Sequence changes in a nanobody designed against a Gordonibacter HIRAN domain-containing protein

The target was the HIRAN domain-containing protein from Gordonibacter sp.

Target sequence: MYEPSKHYATFNIRGMQFSESALVVGSLKVGDKLKLVPEFDNPFDSQAIAVYTGKTRLGYVPREMNELLSMFLYYGYEDAFTCRILAIDLTEHPAKQITAAIYIKDARKK

Starting nanobody, numbered sequentially along the chain: QVQLVESGGGLVQAGGSLRLSCAASGSTLSKYDMGWYRQAPGKQRELVAAISSLGGINYADSVKGRFTLSRDNAKNTVYLQMNSLKPEDTAVYYCNVDLSGEYWGQGTQVTVSS

Predicted complex (target, then binder):
Amino acid sequence: MYEPSKHYATFNIRGMQFSESALVVGSLKVGDKLKLVPEFDNPFDSQAIAVYTGKTRLGYVPREMNELLSMFLYYGYEDAFTCRILAIDLTEHPAKQITAAIYIKDARKK
Amino acid sequence: QVQLVESGGGLVQAGGSLRLSCAASGSTLSKYDMGWYRQAPGKQRELVAAISSLGGINYADSVKGRFTLSRDNAKNTVYLQMNSLKPEDTAVYYCNVDLSGEYWGQGTQVTVSS
Repeated sequence: MYEPSKHYATFNIRGMQFSESALVVGSLKVGDKLKLVPEFDNPFDSQAIAVYTGKTRLGYVPREMNELLSMFLYYGYEDAFTCRILAIDLTEHPAKQITAAIYIKDARKK
Repeated sequence: QVQLVESGGGLVQAGGSLRLSCAASGSTLSKYDMGWYRQAPGKQRELVAAISSLGGINYADSVKGRFTLSRDNAKNTVYLQMNSLKPEDTAVYYCNVDLSGEYWGQGTQVTVSS
């Protein structure tokens, strides 16, 4: 039995702690597709990966899981990954409000 | 690697004022969410004031009306003006950038004598 995509990681979106991202989160839905945007010139973390909804930066992938992901994105493997919202709880601390998952697409021949 | 550097701490009598500064060498701080935190001995580090990348400012209840956060984009510096200081404001004050995790400076000591 094959698996058409493979779960890579589940995480809480970081960098949402201060209030103004809350204006955008009200329009988000579970299952929404998010875009992973590496920030190789980020002076605090050259492995930082920003998470976007449309043109709005929602926050970041936690730095603890960026080493491999940043490397694949640097070498152009962006299309190998999808990112989607799994859960939204706006009553939580901002660091726990949005849970997202990254999956690896199946590029194997059947 | 950019470093966050706090300055402006010191010893002050109760009722006095201090102005803390946070700067990042060679980097634009206005693109990021930033905060001032403090930690007294034996206590957890607590948020004091924060400014979002869009300019929204929030304060802890314990400092509202006494502390003012501002940003000078030309100098790439964030300031915390602390007025009407109390002995309970004594702590090490840290600035922080909130991104893929939290990025901290080394801290500056503020001591308020009674």

All structures and outcomes described here were computed by a structure prediction model rather than measured, and real binding may differ.

The first variant, carrying Y32T, G35F, L54I and G101N, was predicted to be very damaging. No reliable binding pose emerged, and the starting design remained the template for further changes. Y32 had packed against target P43 and F44, a surface that threonine was probably too short to cover. However, L54 had also contacted target E20, and both glycines bordered the interface, so the cause was not isolated.

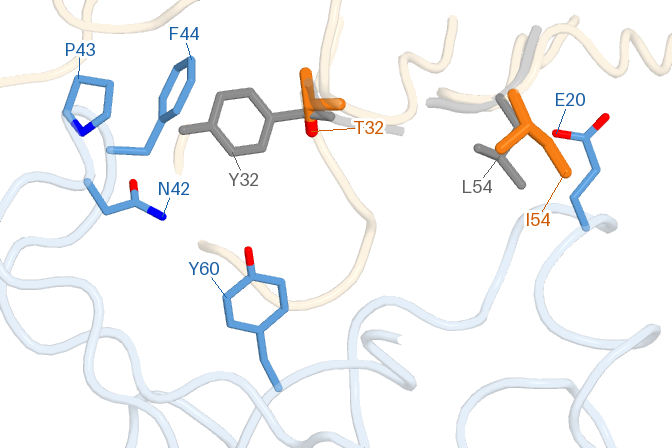
Y32T and L54I overlaid on the template pose near target E20, P43 and F44, with old side chains gray, new ones orange and target residues blue. In every panel, a dashed line is a polar contact in that particular model; only those that persist from model to model count as bonds in the text.

With G56R, L99F, S100T and E102T, predicted binding was far weaker, and the nanobody could not be placed with confidence. The original residues had made backbone hydrogen bonds to the target: G56 to E20, L99 to G15, and S100 and E102 to R63. A rigid ring at 99 or a branched side chain at 100 may have displaced this closely fitted stretch of CDR3.

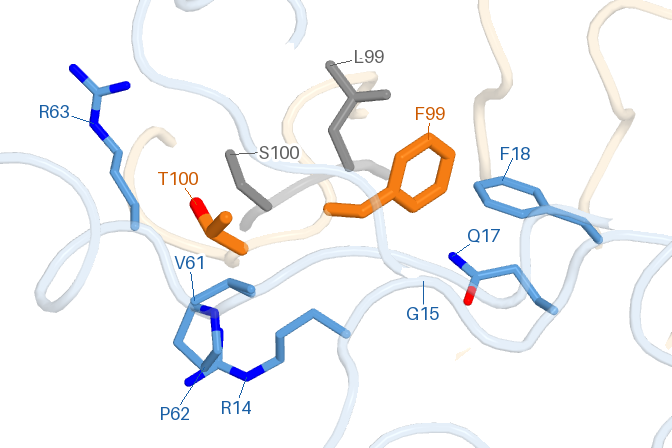
S100T and L99F with target G15, F18, P62 and R63.

Combining L29S, D33Y, G55L and S100T was predicted to be severely damaging and left the pose uncertain. L29 had rested on target F44 and D33 on target F18, while S100 had hydrogen-bonded to target D45. Lost hydrophobic contact at 29 and crowding at 33 or 100 were all plausible causes.

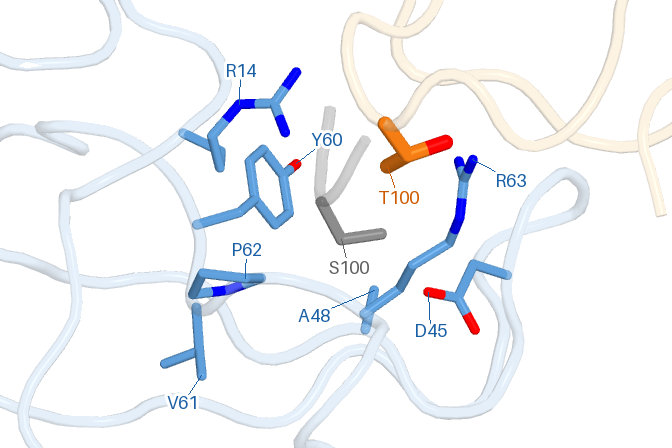
S100T overlaid on the template pose beside target D45, Y60 and R63.

The changes S27G, S53Y, G56R and L99M were predicted to be advantageous, and this variant became the template. Whereas S53 had only grazed target R57, Y53 packed against target E20 and R57 and hydrogen-bonded to the R57 backbone. R56 exchanged the glycine's backbone bond for a salt bridge with the acidic E20, and also contacted target L23 and the S19 backbone. The flexible M99 kept the leucine's contacts with target G15, F44 and Y60 and extended to N42.

Elsewhere, binder Y37 gained packing on target F18 and binder S100 on target Y60, while G27 largely withdrew from target P43, and binder E102 and Y103 each lost a contact with target R63. The wider reach of CDR2 and M99 probably outweighed these losses, although no single change could be credited.

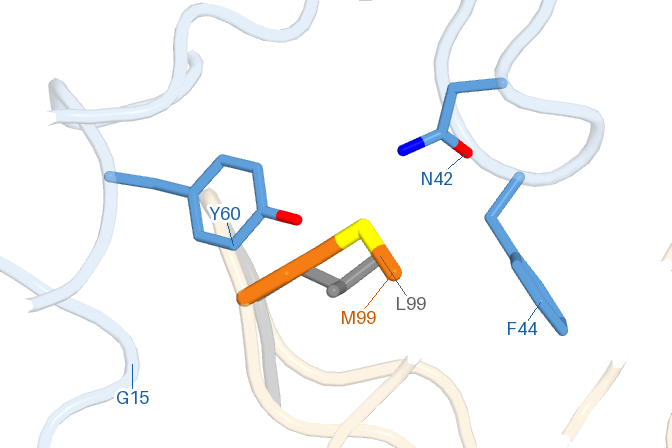
L99M among target G15, N42, F44 and Y60.

On this template, Y53N, M99Y, S100Y and Y103V gave much weaker predicted binding and no dependable pose. The variant removed the rings that had lain against target R57 (Y53) and F44 (Y103). It also put bulky tyrosines at 99 and 100, where backbone bonds to target G15 and R63 probably left little room.

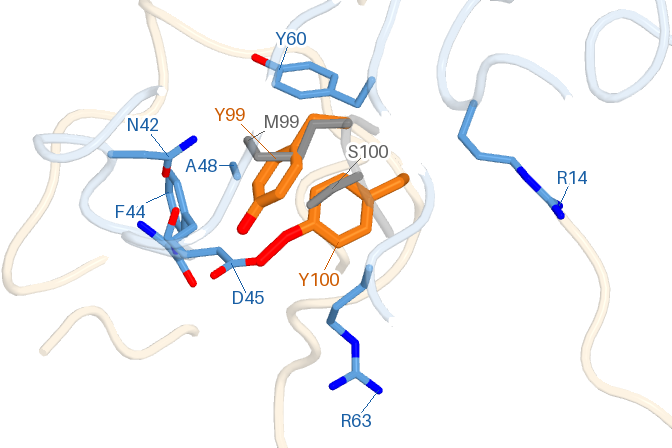
S100Y and M99Y with target F44, D45, Y60 and R63.

Predicted binding was stronger with S52G, L54R, N58Y and E102T, and all four were carried forward into the template. R54 retained the leucine's packing on target E20, and its longer, polar side chain also reached target T56, with which the residue formed a hydrogen bond. Y58 lay against the aromatic target F18, whereas N58 had lacked a consistent partner in the preceding template. G52 gave up the serine's hydrogen bond to E20, and position 102 remained marginal.

Binder Y53 shifted its packing from target E20 to S19, and binder Y103 gained a hydrogen bond to target D45. Binder Y37 lost its packing on F18 and R56 its salt bridge, which suggested that neither interaction was essential.

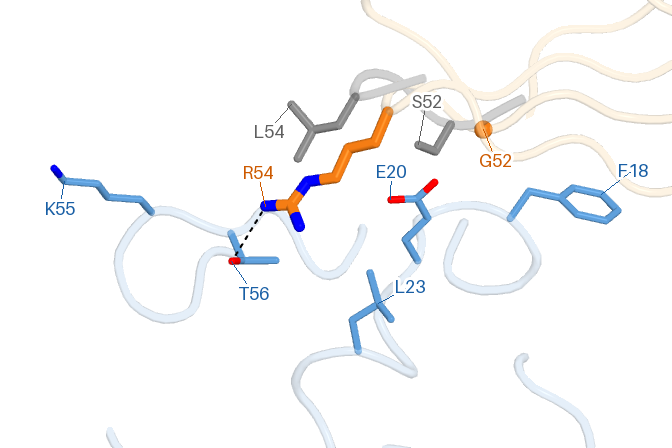
L54R and S52G with target F18, E20 and T56.

A variant with G27D, Y32F, Y53P and D98L was predicted to be highly damaging, and its placement was unresolved. G27 and D98 had made little contact in the template, but Y53 had packed on target S19 and R57 and bonded to the R57 backbone. Proline probably could not replace these contacts and may have distorted CDR2, while Y32F removed a hydroxyl from the ring facing target N42, P43 and F44.

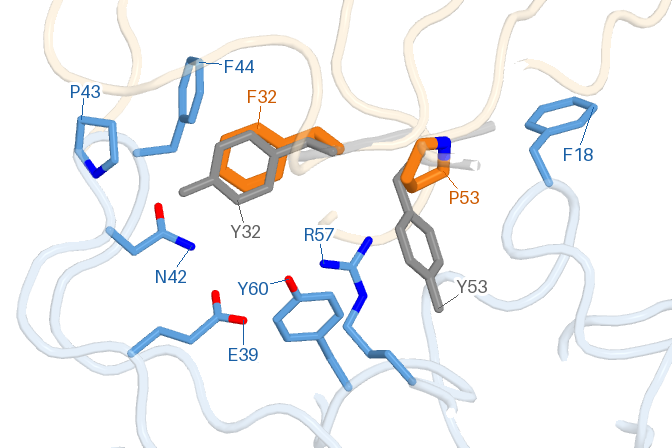
Y32F and Y53P overlaid on the template pose near target N42, P43, F44 and R57.

D33Y, Y53F, Y58F and Y103V together greatly weakened predicted binding, leaving no credible pose. D33 had hydrogen-bonded to the backbone of target S19, Y53 to that of target R57, and Y103 to target D45. The changes removed the carboxylate and hydroxyls suited to such bonds, which may have mattered even though rings remained at 53 and 58.

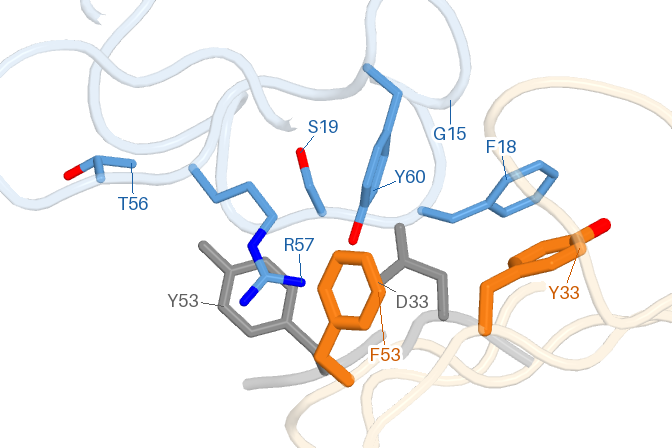
D33Y and Y53F with target F18, S19 and R57.

The set G26E, Y53L, R54T and G101A was predicted to be very damaging and produced no well-defined complex. Both glycines had been peripheral, whereas Y53 and R54 had hydrogen-bonded to the neighbouring target strand residues R57 and T56, respectively. Shorter side chains may have released CDR2 from that strand.

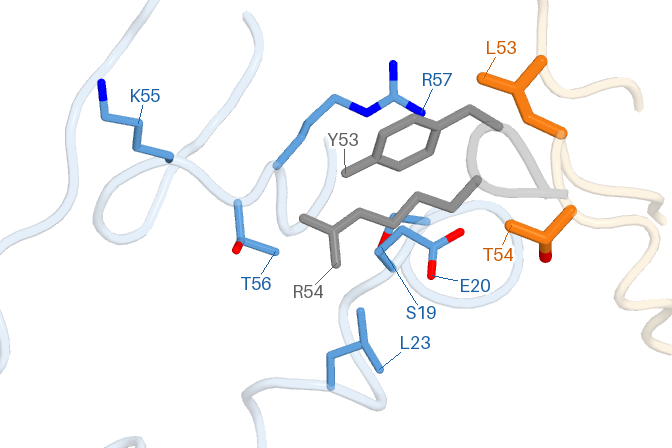
Y53L and R54T with target S19, E20, T56 and R57.

Predicted binding fell sharply with G26S, L29V, Y32P and D33S. P32 kept none of the tyrosine's packing on target N42, P43 and F44, and S33 merely brushed target Q17 instead of engaging F18 and S19. Position 29 moved from target F44 to N42. Binder V2 lost its contacts with P43 and F44, and binder K31 its backbone bond to target R57. New contacts from binder Q3 to F44 and binder T28 to target D41 suggested that CDR1 and the N terminus had slipped into a poorer arrangement.

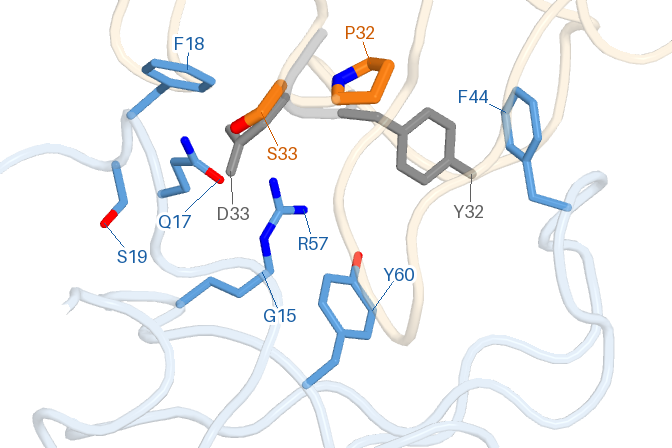
Y32P and D33S with target Q17, F18, S19 and F44.

Introducing G27R, Y32F, R56P and Y58E was predicted to be strongly damaging. F32 still packed on target F44 but no longer on N42 or P43, and P56 lost the arginine's contact with target E20. R27 found no stable partner. E58 stayed against target F18, although a carboxylate was probably a poorer match for that ring than tyrosine.

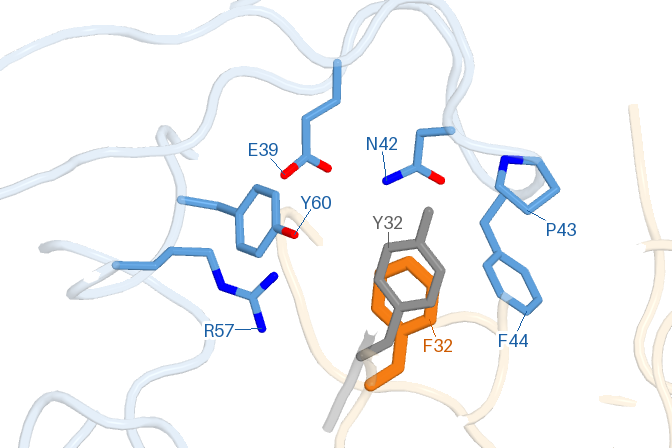
Y32F with target N42, P43 and F44.

For G26V, Y32F, R54K and S100M, predicted binding was far weaker and the pose unreliable. S100 had fitted against target Y60 and R63 while hydrogen-bonding to target D45, and the larger methionine had no hydroxyl to offer. The conservative changes at 32 and 54 may also have disturbed contacts around target P43 and T56.

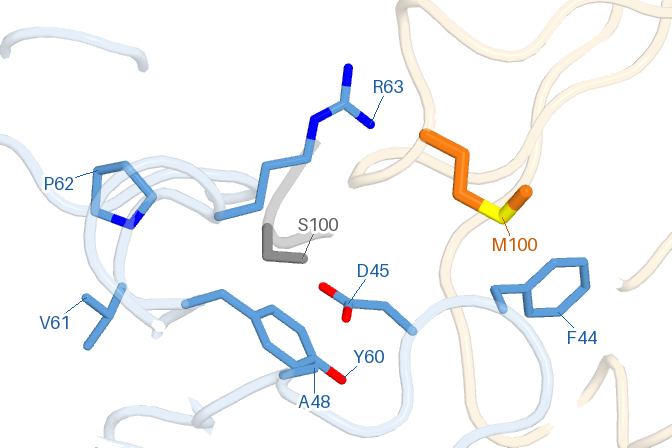
S100M overlaid on the template pose beside target D45, Y60 and R63.

The combination of L29Y, A50Y, S100Y and G101E was predicted to be severely damaging, with no convincing placement. Tyrosines replaced smaller residues already in contact with the target, at F44 (L29), F18 (A50), and Y60 and R63 (S100), so crowding was a likely explanation. E101 also added bulk and charge where glycine had just skimmed target R14 and R63.

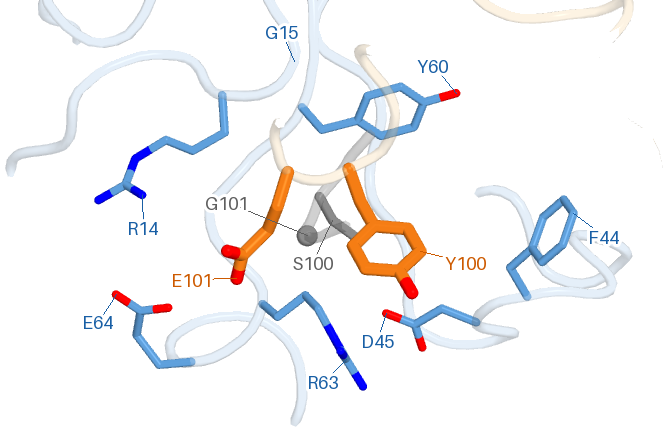
S100Y and G101E with target R14, D45, Y60, R63 and E64.

Much weaker binding was predicted for G52V, R54S, Y58F and V97M, and the pose was indeterminate. S54 was probably too short to span target E20 and T56 as arginine had. Larger residues at 52, next to target F18, and at 97, against target F44, may also have fitted poorly.

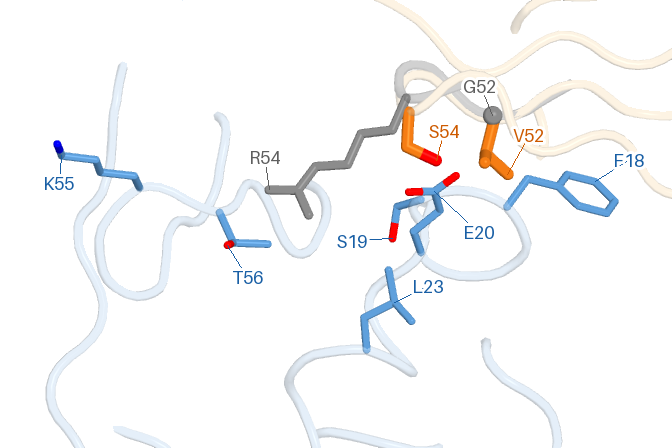
R54S and G52V overlaid on the template pose near target F18, E20 and T56.

K31T, A50I, G55K and D98G were predicted to be highly damaging and yielded no trustworthy pose. The earlier contacts did not clearly explain this, since G55 and D98 had contributed little and K31 had bonded to target R57 through the backbone. Crowding of target F18 by I50 or altered loop shapes remained possible.

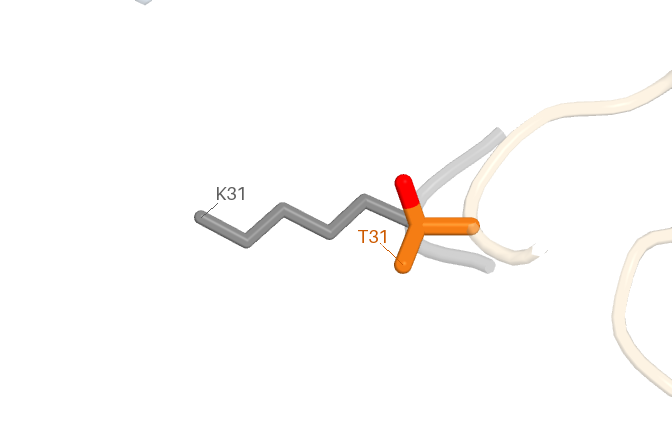
K31T, with no target residue near enough to be drawn.

With Y53W, R56H, M99F and Y103Q, predicted binding weakened greatly and the complex was poorly defined. Tryptophan and histidine may not have reproduced the contacts of Y53 with target R57 and of R56 with target E20, and Q103 lacked a ring to set against target F44. As in the earlier variants with an aromatic residue at 99, a poor fit between target G15, F44 and Y60 was also possible.

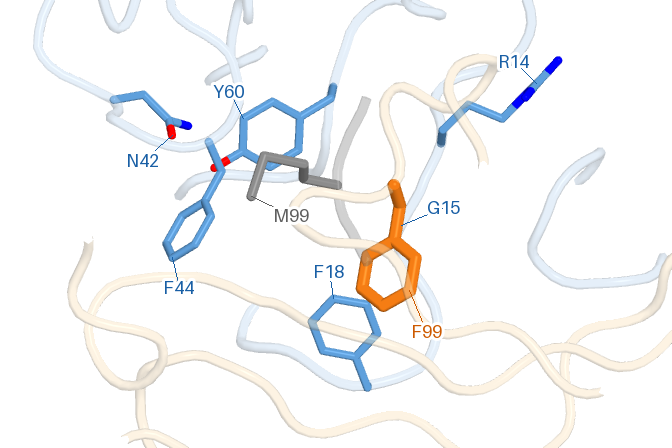
M99F among target G15, N42, F44 and Y60.

The variant bearing Y32L, R54K, R56K and S100E was predicted to be very damaging and could not be positioned reliably. Glutamate replaced the serine that had bonded to target D45, probably bringing like charges together in a confined space. L32 removed the ring from target P43 and F44, and the lysines kept the charge near target E20 but not arginine's broad guanidinium group.

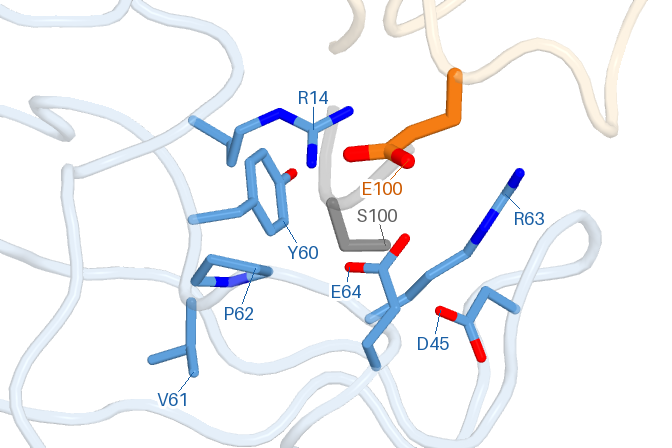
S100E overlaid on the template pose beside target D45, Y60, R63 and E64.

The best design overall combined S27G, S53Y, G56R and L99M with S52G, L54R, N58Y and E102T. Its predicted binding was far stronger than that of the starting nanobody, and its interface was modelled with confidence.

Final sequence: QVQLVESGGGLVQAGGSLRLSCAASGGTLSKYDMGWYRQAPGKQRELVAAIGYRGRIYYADSVKGRFTLSRDNAKNTVYLQMNSLKPEDTAVYYCNVDMSGTYWGQGTQVTVSS

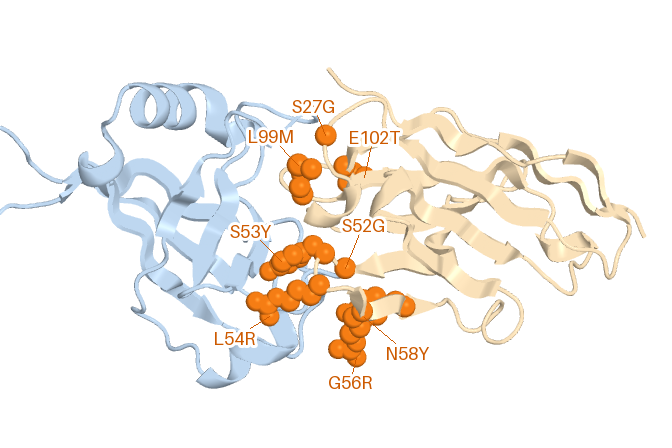
The whole final complex, with the target pale blue, the binder pale orange and side chains that differ from the start shown as orange spheres.

The predictions favored a binder that covered two aromatic target residues. Target F44 was surrounded by hydrophobic and aromatic side chains at binder V2, L4, L29, Y32, V97, M99 and Y103, and target F18 was met by binder D33, L47, a small A50 and an aromatic Y58. In CDR2, the favored combination had tyrosine at 53 to bond with the backbone of target R57, and arginines at 54 and 56 against target E20, with R54 also reaching target T56. In CDR3, it had a non-aromatic hydrophobic residue at 99 and a small serine at 100, preserving backbone bonds to target G15 and R63, while S100 and Y103 bonded to target D45.

Because changes were always made in groups, these preferences were inferences. Within that limit, the predictions argued against rings at binder position 99, anything larger than serine at 100, added bulk at 50, and replacement of Y32, D33, Y53, R54, R56 or Y103, even where the substitute was chemically similar.